Engineer: The target is a galectin from Unionidae.
Target sequence: MSRHKKPSVPFHKHLSLHGIDNIIIKGKVLHGGDRFNIWLQRGDGSDPEHVALVFDVRFSYGSDRNLIVCNDRKGGKWGSEERNANAFPFTYGEKFKMTIELHKDEYKIKVGEHHIKEFHHRMPVHDVDTLRVDGKVELEEVKIETILD
Starting binder, a minibinder of 87 residues: MITARDGTSISREELREALRALGYPLDKERDAGLNPEEFARLSPEERYEIARPFARPIRRLQRLLDRLADEHDEDTDEVIERLLREQ

Folding the sequences together gives this model.
């Protein structure tokens, strides 16, 4: 469990997940930014060899416009991209509340009350020891809760 | 009893139960529990099962940490470190 108010970006936090956890990110999208991203990874580096989930919010990146891209990385090798989020719920200059719910078989990602993406686990959750947030975003709060009901 | 300004509180007994169940080393309780490295090597499911019987004191601790962090303009990690020194 942890809570951080107005942390700087890039943000790094060591994780000790309990199998059913919520990661809550409150932030504000910076005007004119190209992208921001959330990483569940092993190690605190900016180019990690092992990534369980990257949730990449692309306003304008390469040919991508208003697109969410999710992937994993194993031994420095990217897996298959998932580009099928239900909506693009991010708007320049607006605040958002994102929740990444850790479930037995998948991550479930909500923005506000809207269910945006499910990402089926491709690697063991216990390999994840770091939450990273990077890119053109301002953070209001990052909170990690263990769900014990 | 540890109490926040708004009355949110936890007994010292519940505090120790919650900290132990979450894998924190307690000075007098070190031999009775896992050290942080041993706890980190457990699977998430194993960590969940250790914590589950102590859900009530853990929820109280989570609420108390939020309140104390607000009062001192700190992150919860700093509050936890202070509480551990006091135990």
């Amino acid at each position: 469990m942890s809570r951080h108010k107005k942390p700087s970006v890039p943000f790094h936090k060591h994780l000790s997940l309990h199998g059913i956890d919520n990661i809550i990110i409150k932030g504000k999208v910076l005007h004119g930014g190209d992208r921001f991203n959330i990483w569940l990874q092993r190690g605190d580096g900016s180019d990690p060899e092992h990534v369980a989930l990257v949730f990449d919010v692309r306003f304008s990146y390469g040919s991508d416009r208003n697109l969410i891209v999710c992937n994993d990385r194993k031994g420095g090798k990217w897996g298959s991209e998932e580009r099928n989020a239900n909506a693009f719920p991010f708007t320049y200059g607006e605040k958002f509340k994102m929740t990444i719910e850790l479930h037995k078989d998948e991550y479930k990602i909500k923005v506000g009350e809207h269910h945006i993406k499910e990402f089926h686990h491709r690697m063991p959750v216990h390999d994840v020891d770091t939450l990273r947030v990077d890119g053109k975003v301002e953070l209001e709060e990052v909170k990690i809760e263990t769900i014990l009901d | 009893m540890i109490t926040a300004r708004d009355g949110t509180s936890i007994s010292r007994e519940e505090l120790r139960e919650a900290l132990r169940a979450l894998g924190y080393p307690l000075d007098k309780e070190r031999d009775a529990g896992l050290n942080p490295e041993e706890f980190a090597r457990l699977s998430p499911e194993e960590r969940y099962e250790i914590a589950r019987p102590f859900a009530r004191p853990i929820r109280r601790l989570q609420r108390l940490l939020d309140r104390l962090a607000d009062e001192h303009d700190e992150d919860t990690d700093e509050v936890i470190e202070r509480l551990l020194r006091e135990q």
Everything discussed here, structures and outcomes alike, is computed; no assay has measured any of it.
The first variant carries two mutations, alanine 51 to glycine and alanine 55 to valine. Ala51 is on the binder's helix 3 and Ala55 on its helix 4, and both rest against the target's Leu148. Can I order this pair without worrying about losing binding?

Analyst: No, predicted binding drops. The model no longer settles on a dependable placement for the complex, so there are no new contacts to read. One residue shrinks and the other grows, which may upset a close fit around Leu148, but the pair can't say which mutation matters more. The starting design stays the working design.

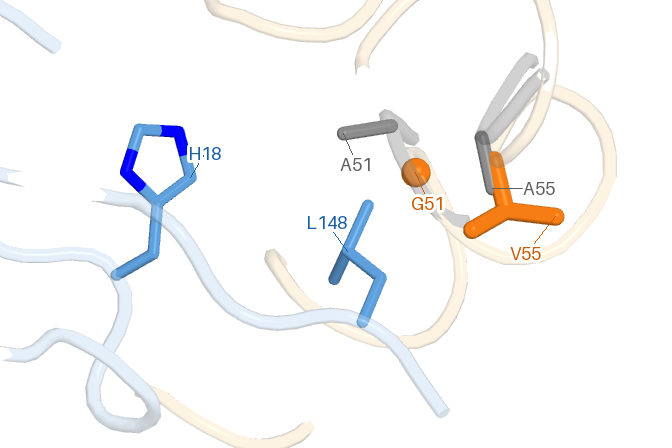
Alanine 51 to glycine and alanine 55 to valine, near the target's His18 and Leu148, with the old side chains in gray, the new ones in orange and the target's residues in blue. Here and below, any dashes link polar atoms that lie close in one sampled model; some don't hold up in repeat predictions, and the text doesn't count them.

Engineer: Next is alanine 51 to tryptophan alone. The old residue is the same small contact with the target's Leu148. Is this variant an improvement over the working design for binding the target?

Analyst: No, it's predicted to be a large step backward. Again the complex has no trustworthy pose. Tryptophan is far bulkier than alanine, and there is probably no room for it where helix 3 meets Leu148. The working design is unchanged.

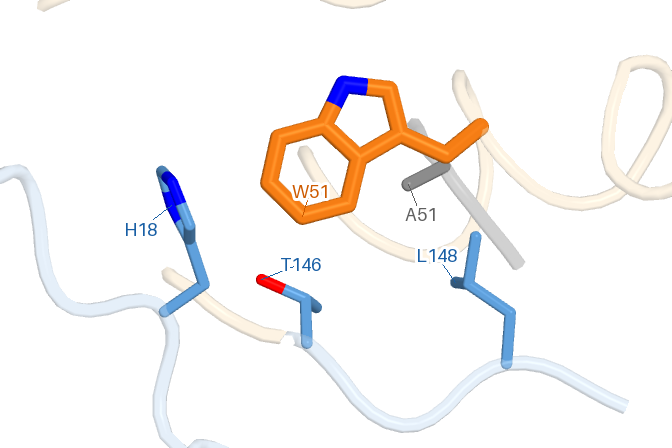
Alanine 51 to tryptophan, with the target's His18, Thr146 and Leu148.

Engineer: Now isoleucine 58 to phenylalanine. Ile58 is on the binder's helix 4 and lies against the target's Leu148. Does the mutation strengthen the binding of the binder to the target?

Analyst: No, binding is predicted to get weaker. The model can't place this complex reliably either. Both side chains are greasy, so the likelier problem is shape: a broad aromatic ring replaces a compact branched chain. The working design stays as it was.

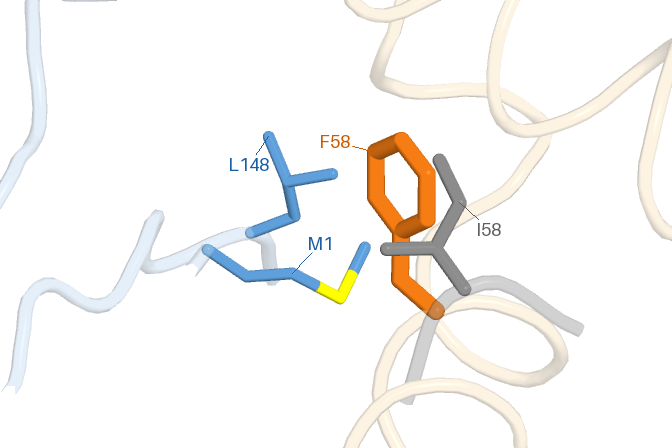
Isoleucine 58 to phenylalanine, with the target's Met1 and Leu148.

Engineer: This variant pairs alanine 55 to glutamate with aspartate 70 to tyrosine, both on the binder's helix 4. Ala55 sits against the target's Leu148, while Asp70 forms salt bridges with the target's Arg3 and Lys5. Does it gain or lose affinity for the target?

Analyst: It loses affinity, by a wide margin in the predictions, and no dependable pose remains. One mutation puts a charge beside greasy Leu148, and the other removes a negative charge facing two positive ones. Either could hurt, and the variant doesn't separate them. The working design is kept.

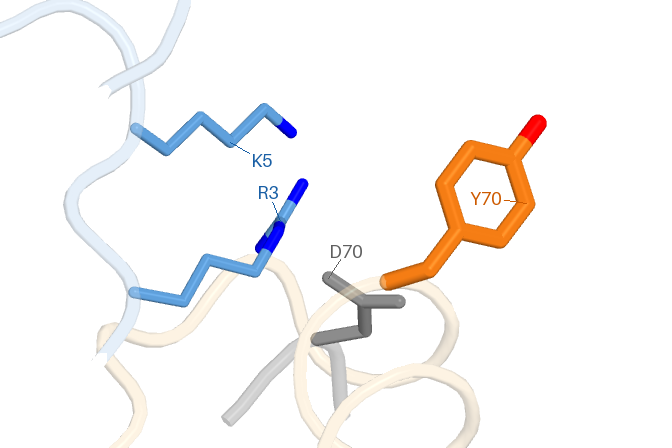
Aspartate 70 to tyrosine, with the target's Arg3 and Lys5.

Engineer: Another pair: leucine 22 to tyrosine on the binder's helix 1, and phenylalanine 39 to tyrosine on helix 2. Leu22 lies against the target's Met1, and Phe39 only grazes the target's His18. Could these mutations cost the binder some of its grip on the target?

Analyst: No, the grip is predicted to tighten, and this variant becomes the working design. Tyr22 still covers Met1 and now reaches His18 and Thr146. Its side chain hydrogen-bonds to Met1's backbone and to Thr146, and its own backbone bonds to His18. Tyr39 hydrogen-bonds to His18. The added hydroxyls probably suit this polar edge, though the two contributions aren't separated here. Elsewhere, the binder's Asp66 loses its salt bridge with the target's Arg3, while Asp73 gains one with Lys5.

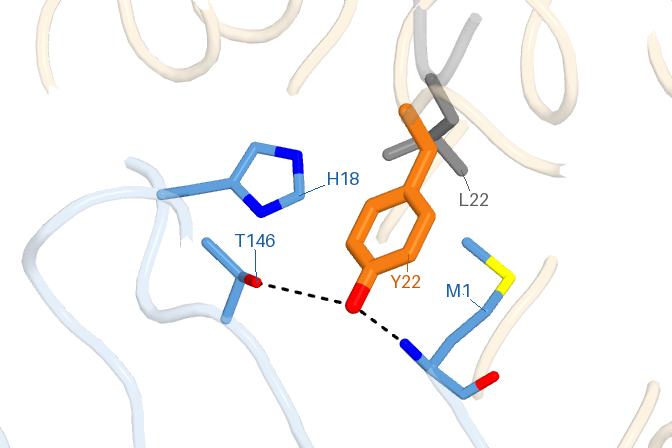
Leucine 22 to tyrosine, with the target's Met1, His18 and Thr146.

Engineer: From that new working design, take arginine 47 to isoleucine, on the binder's helix 3. Arg47 lies along the target's Ser16 and His18, and its side chain hydrogen-bonds to the backbone of Leu17. Can I order it without worrying about losing binding?

Analyst: No, binding likely drops, and the predicted loss is large. The complex has no reliable pose. Isoleucine is shorter and can't hydrogen-bond through its side chain, so it can't replace what arginine does at the Leu17 backbone. The working design stands.

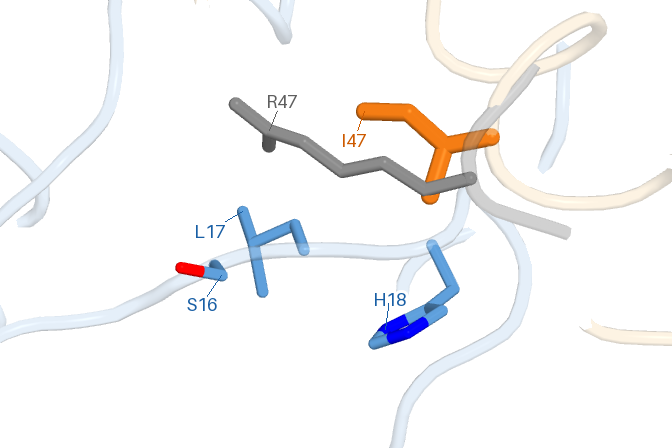
Arginine 47 to isoleucine, laid onto the earlier design's pose, with the target's Ser16, Leu17 and His18.

Engineer: Consider arginine 52 to lysine, also on the binder's helix 3. Arg52 makes only slight contact with the target's Leu148. Is this variant an improvement over the working design?

Analyst: No, it's predicted to be on par, so the working design isn't replaced. Lys52 brushes Leu148 and Asp149, just as lightly. The swap keeps the positive charge at a marginal contact, which probably explains why so little changes.

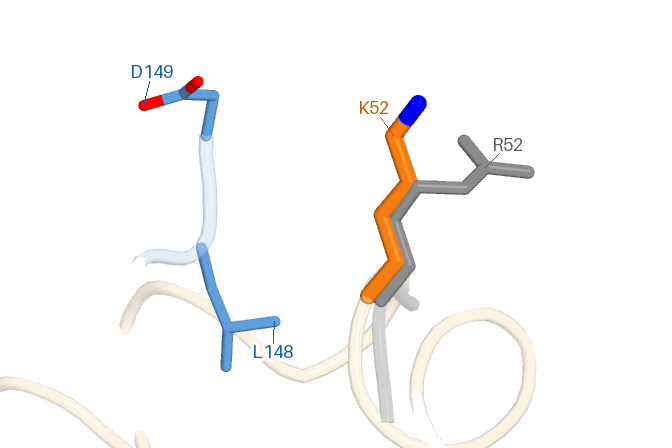
Arginine 52 to lysine, with the target's Leu148 and Asp149.

Engineer: Then aspartate 73 to glutamate, in a loop of the binder. Asp73 forms a salt bridge with the target's Lys5. Does the mutation strengthen binding?

Analyst: No, predicted binding stays about the same, and the working design is retained. Glu73 has no lasting contact with the target, so the salt bridge is gone at no visible cost. That bridge probably contributes little, perhaps because the binder's Asp70 also pairs with Lys5.

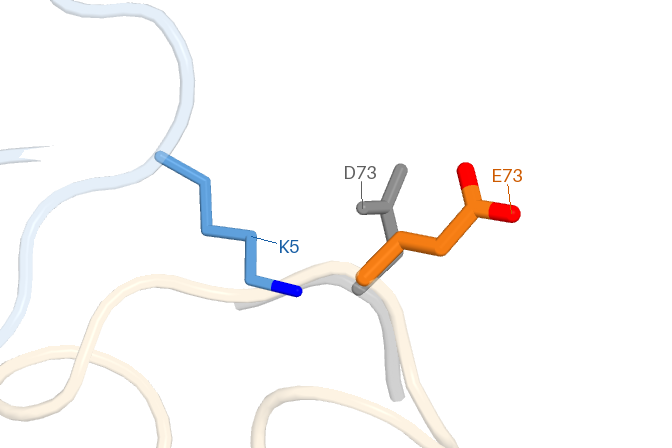
Aspartate 73 to glutamate, with the target's Lys5.

Engineer: A similar change on helix 4: aspartate 66 to glutamate. Asp66 forms a salt bridge with the target's Lys143, and its backbone hydrogen-bonds to Arg3. Does this variant gain or lose affinity?

Analyst: It gains affinity in the predictions and becomes the working design. Glu66 keeps both interactions and also lies against Arg3. The likely benefit is reach: the same charge on a longer side chain covers more of this positive patch. The Asp73 salt bridge with Lys5 disappears here too, without preventing the gain.

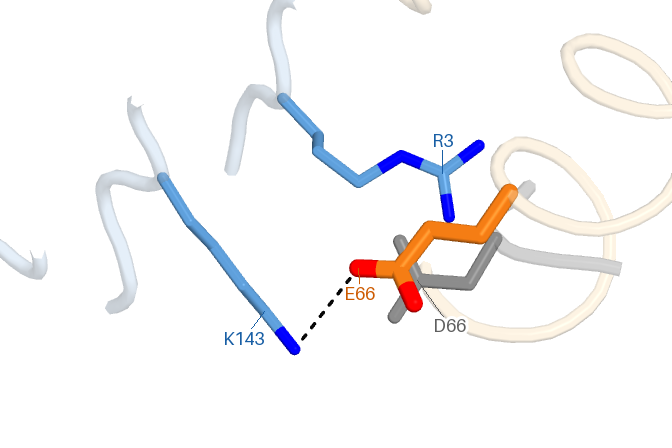
Aspartate 66 to glutamate, with the target's Arg3 and Lys143.

Engineer: With Glu66 in place, try proline 44 to threonine on the binder's helix 3. Pro44 sits against the target's His18, Val125 and His126. Could that cost the binder some of its grip?

Analyst: No, the grip is predicted to tighten, and the working design now carries Thr44. Threonine keeps all three contacts and adds Gly19. Nearby, the binder's Arg47 also hydrogen-bonds to the backbone of His126, while Leu42's backbone loses its bond to that residue. A small side chain that is part greasy, part polar seems to fit this mixed surface.

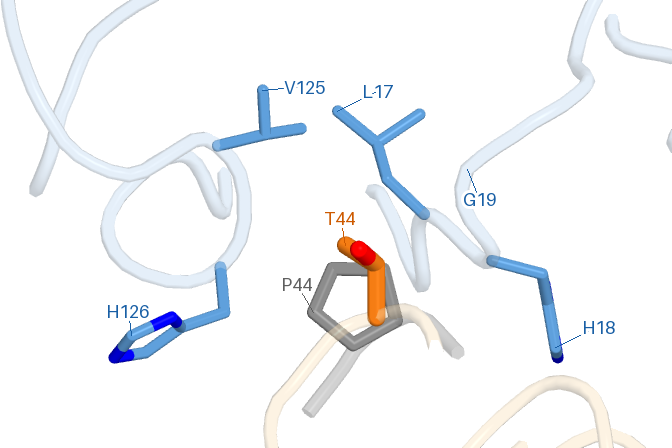
Proline 44 to threonine, with the target's Leu17, His18, Gly19, Val125 and His126.

Engineer: Back to position 52, now arginine to glutamate. In the working design Arg52 grazes the target's Leu148 and Asp149. Can I order this one without worrying about losing binding?

Analyst: No, binding is expected to drop. Glu52 touches the same two residues just as lightly, so the contacts alone show little. Charge is the plausible reason, since a negative side chain now sits near the target's negative Asp149. The working design keeps Arg52.

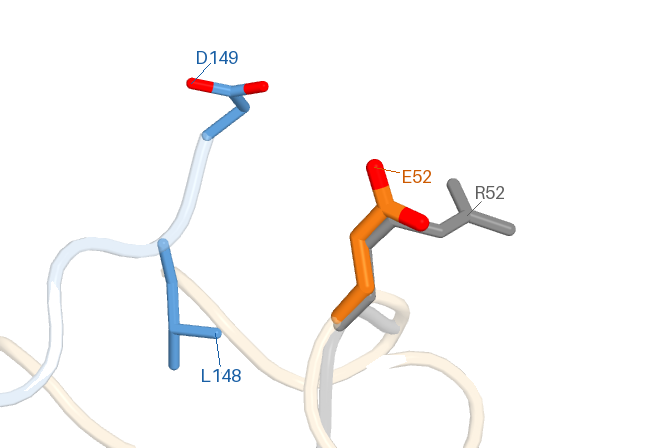
Arginine 52 to glutamate, with the target's Leu148 and Asp149.

Engineer: Aspartate 77 to glutamate is next, on the binder's helix 5. Asp77 forms a salt bridge with the target's Lys13. Is the variant an improvement over the working design?

Analyst: No, it's a predicted step backward, and Asp77 stays. Glu77 keeps the salt bridge and even lies against His4 and Lys13. The contacts therefore don't explain the loss.

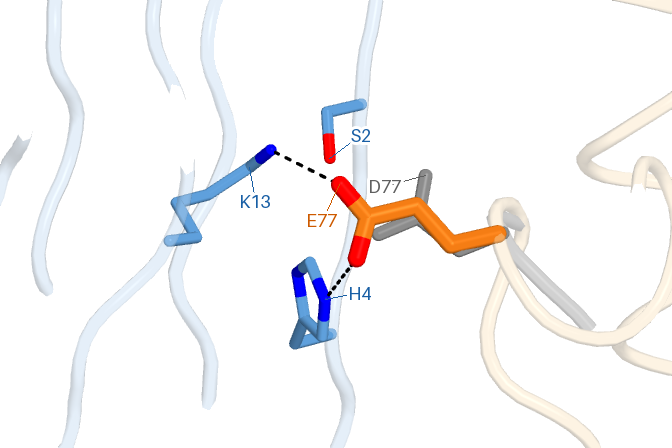
Aspartate 77 to glutamate, with the target's Ser2, His4 and Lys13.

Engineer: Two mutations on the binder's helix 4 now: isoleucine 58 to lysine and leucine 61 to phenylalanine. Ile58 lies against the target's Met1 and Leu148, and Leu61 against Met1. Does the pair strengthen binding?

Analyst: No, binding is predicted to get much weaker, with no dependable pose. A charged lysine probably sits badly against two greasy residues, but the result belongs to the pair, so phenylalanine 61 can't be judged alone. The working design is untouched.

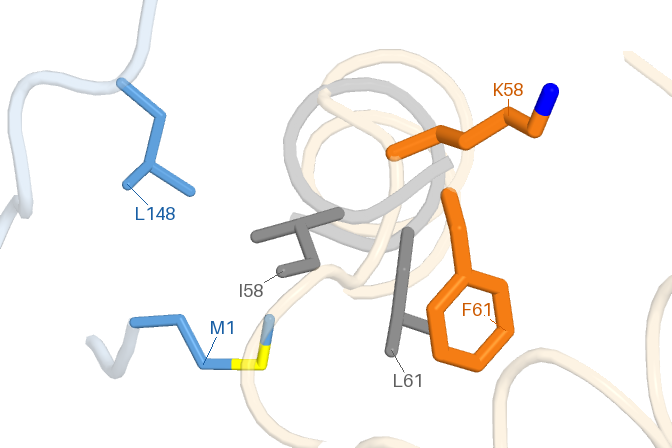
Isoleucine 58 to lysine and leucine 61 to phenylalanine, laid onto the earlier design's pose, with the target's Met1 and Leu148.

Engineer: On the binder's helix 3, take tyrosine 48 to serine. Tyr48 lies against the target's His18 and Leu148. Does this variant gain or lose affinity?

Analyst: Neither; predicted affinity is unchanged, and the working design keeps Tyr48. Ser48 only skims the same two residues, and the binder's Arg59 loses its hydrogen bond to Leu148's backbone. Tyr22 picks up contacts with Ser16 and Thr146, which may offset the loss.

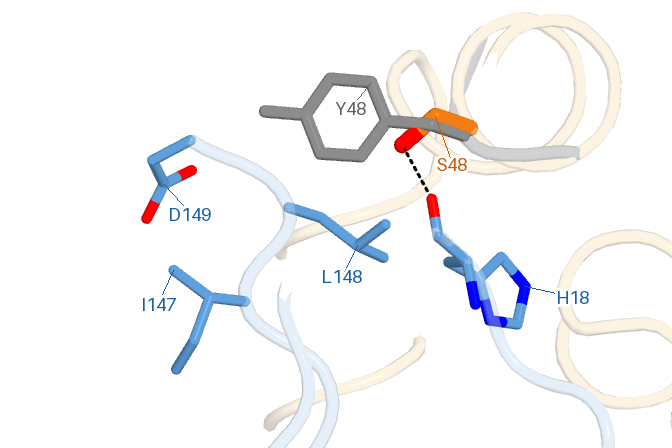
Tyrosine 48 to serine, with the target's His18, Ile147, Leu148 and Asp149.

Engineer: In the loop after helix 1, consider tyrosine 24 to glutamate. Tyr24 makes only glancing contact with the target's Lys13 and Ser16. Could the mutation cost the binder some of its grip?

Analyst: Yes, the grip is predicted to loosen badly, and the model finds no reliable pose. The contacts don't explain so large an effect, and a negative charge near Lys13 might even look favorable. The working design retains Tyr24.

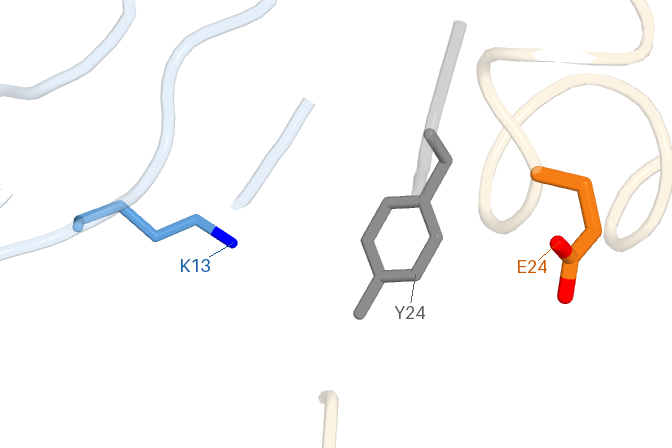
Tyrosine 24 to glutamate, laid onto the earlier design's pose, with the target's Lys13.

Engineer: Now leucine 61 to lysine by itself, on helix 4. Leu61 rests against the target's Met1. Can I order it without worrying about losing binding?

Analyst: No, binding likely drops, and by a lot. There is no dependable pose to inspect. Here a single mutation swaps a greasy side chain for a charged one, which probably gives up the match with Met1. The working design remains.

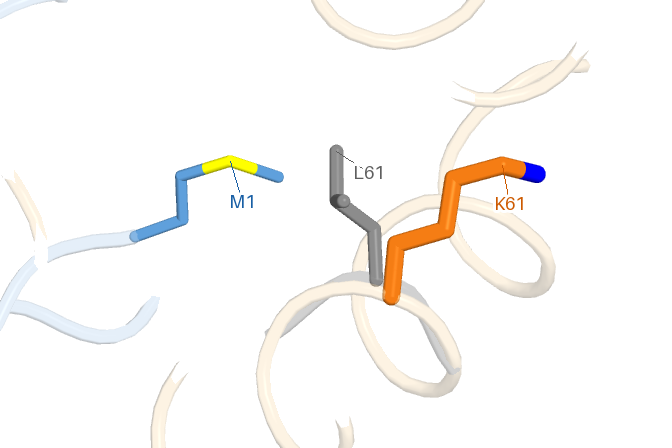
Leucine 61 to lysine, laid onto the earlier design's pose, with the target's Met1.

Engineer: This variant joins threonine 44 to leucine with arginine 47 to methionine, both on the binder's helix 3. Thr44 touches the target's His18, Gly19, Val125 and His126. Arg47 lies against His18 and His126, and its side chain hydrogen-bonds to the backbones of Leu17 and His126. Is it an improvement over the working design?

Analyst: No, it's a large predicted step backward. Leu44 keeps His18 and Gly19 but trades Val125 and His126 for Leu102. Met47 touches only His18. Losing arginine's hydrogen bonds is a likely cost, though leucine 44 may share the blame. The working design holds.

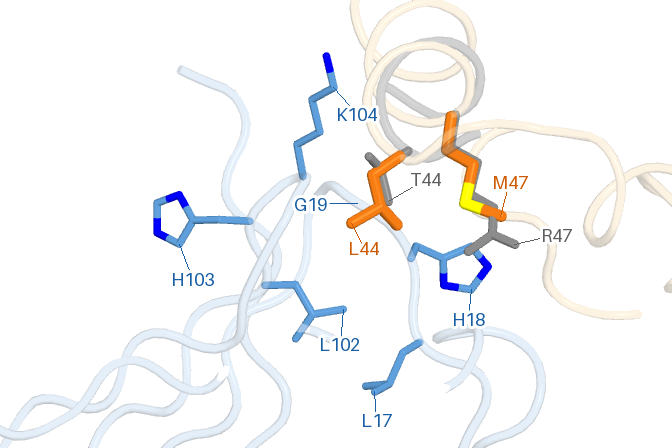
Threonine 44 to leucine and arginine 47 to methionine, with the old binder laid onto the new pose, and the target's Leu17, His18, Gly19, Leu102, His103 and Lys104.

Engineer: Take tyrosine 22 to phenylalanine on helix 1. Tyr22 lies against the target's Met1 and His18, its side chain hydrogen-bonds to Met1's backbone and to Thr146, and its own backbone bonds to His18. Does the mutation strengthen binding?

Analyst: No, binding is predicted to get weaker. Phe22 still covers Met1, His18 and Thr146 and keeps its backbone bond, but both side-chain hydrogen bonds are gone. Only the hydroxyl is removed, so its bonds probably matter. The working design keeps Tyr22.

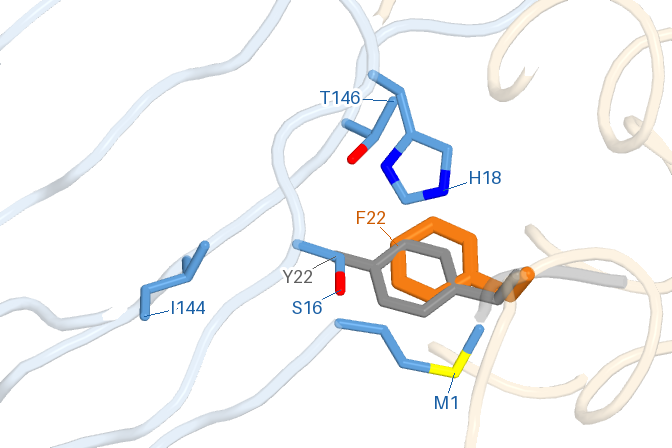
Tyrosine 22 to phenylalanine, with the target's Met1, Ser16, His18, Ile144 and Thr146.

Engineer: Which design comes out on top, then?

Analyst: The working design with Tyr22, Tyr39, Thr44 and Glu66. It is predicted to bind far better than the start, with a confidently modelled interface.
Final binder sequence: MITARDGTSISREELREALRAYGYPLDKERDAGLNPEEYARLSTEERYEIARPFARPIRRLQRLLERLADEHDEDTDEVIERLLREQ

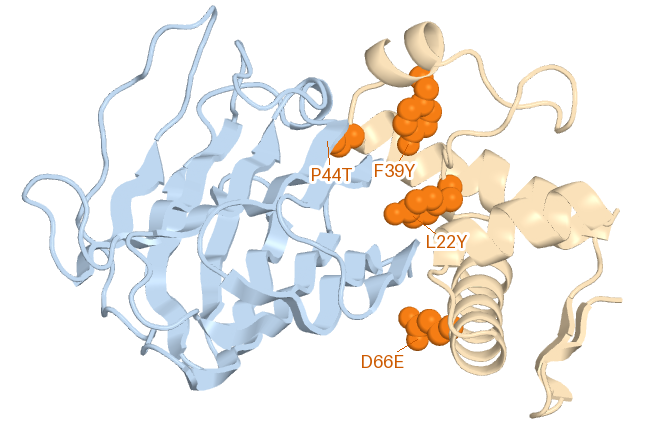
The whole final complex, with the target in pale blue, the binder in pale orange and the side chains that differ from the start as orange spheres.

Engineer: What does this target want from a binder?

Analyst: The predictions favor a greasy center with charged and hydrogen-bonding residues around it. At the center, Ala51, Ala55, Ile58 and Leu61 meet the target's Leu148 and Met1. Position 51 should stay small, and tryptophan fares very badly there. Alanine also looks best at 55, though its replacements were only tested in pairs. Positions 58 and 61 favor aliphatic side chains. Lysine at 61 is harmful by itself, and phenylalanine at 58 also loses.

Around the target's Arg3, Lys5, Lys13 and Lys143, the binder wants negative charge, but length matters position by position: glutamate at 66, aspartate at 77. Asp70 is worth keeping, although its only replacement came alongside another mutation. Position 73 tolerates either acid.

Near the target's His18, tyrosine suits position 22 because it combines an aromatic ring with a hydroxyl. Tyr39 arrived with it, so its own value is unsettled. Arginine is strongly favored at 47, where its side chain reaches backbone on the target. Threonine beats proline at 44, while leucine there was tested only alongside the loss of Arg47. Tyr24 should stay, even though its contacts don't show why.

Position 52 accepts arginine or lysine but not glutamate, and position 48 tolerates serine, so those are gentler places to explore. The main things to avoid are charge against Leu148 or Met1, excess bulk at 51, and losing Arg47.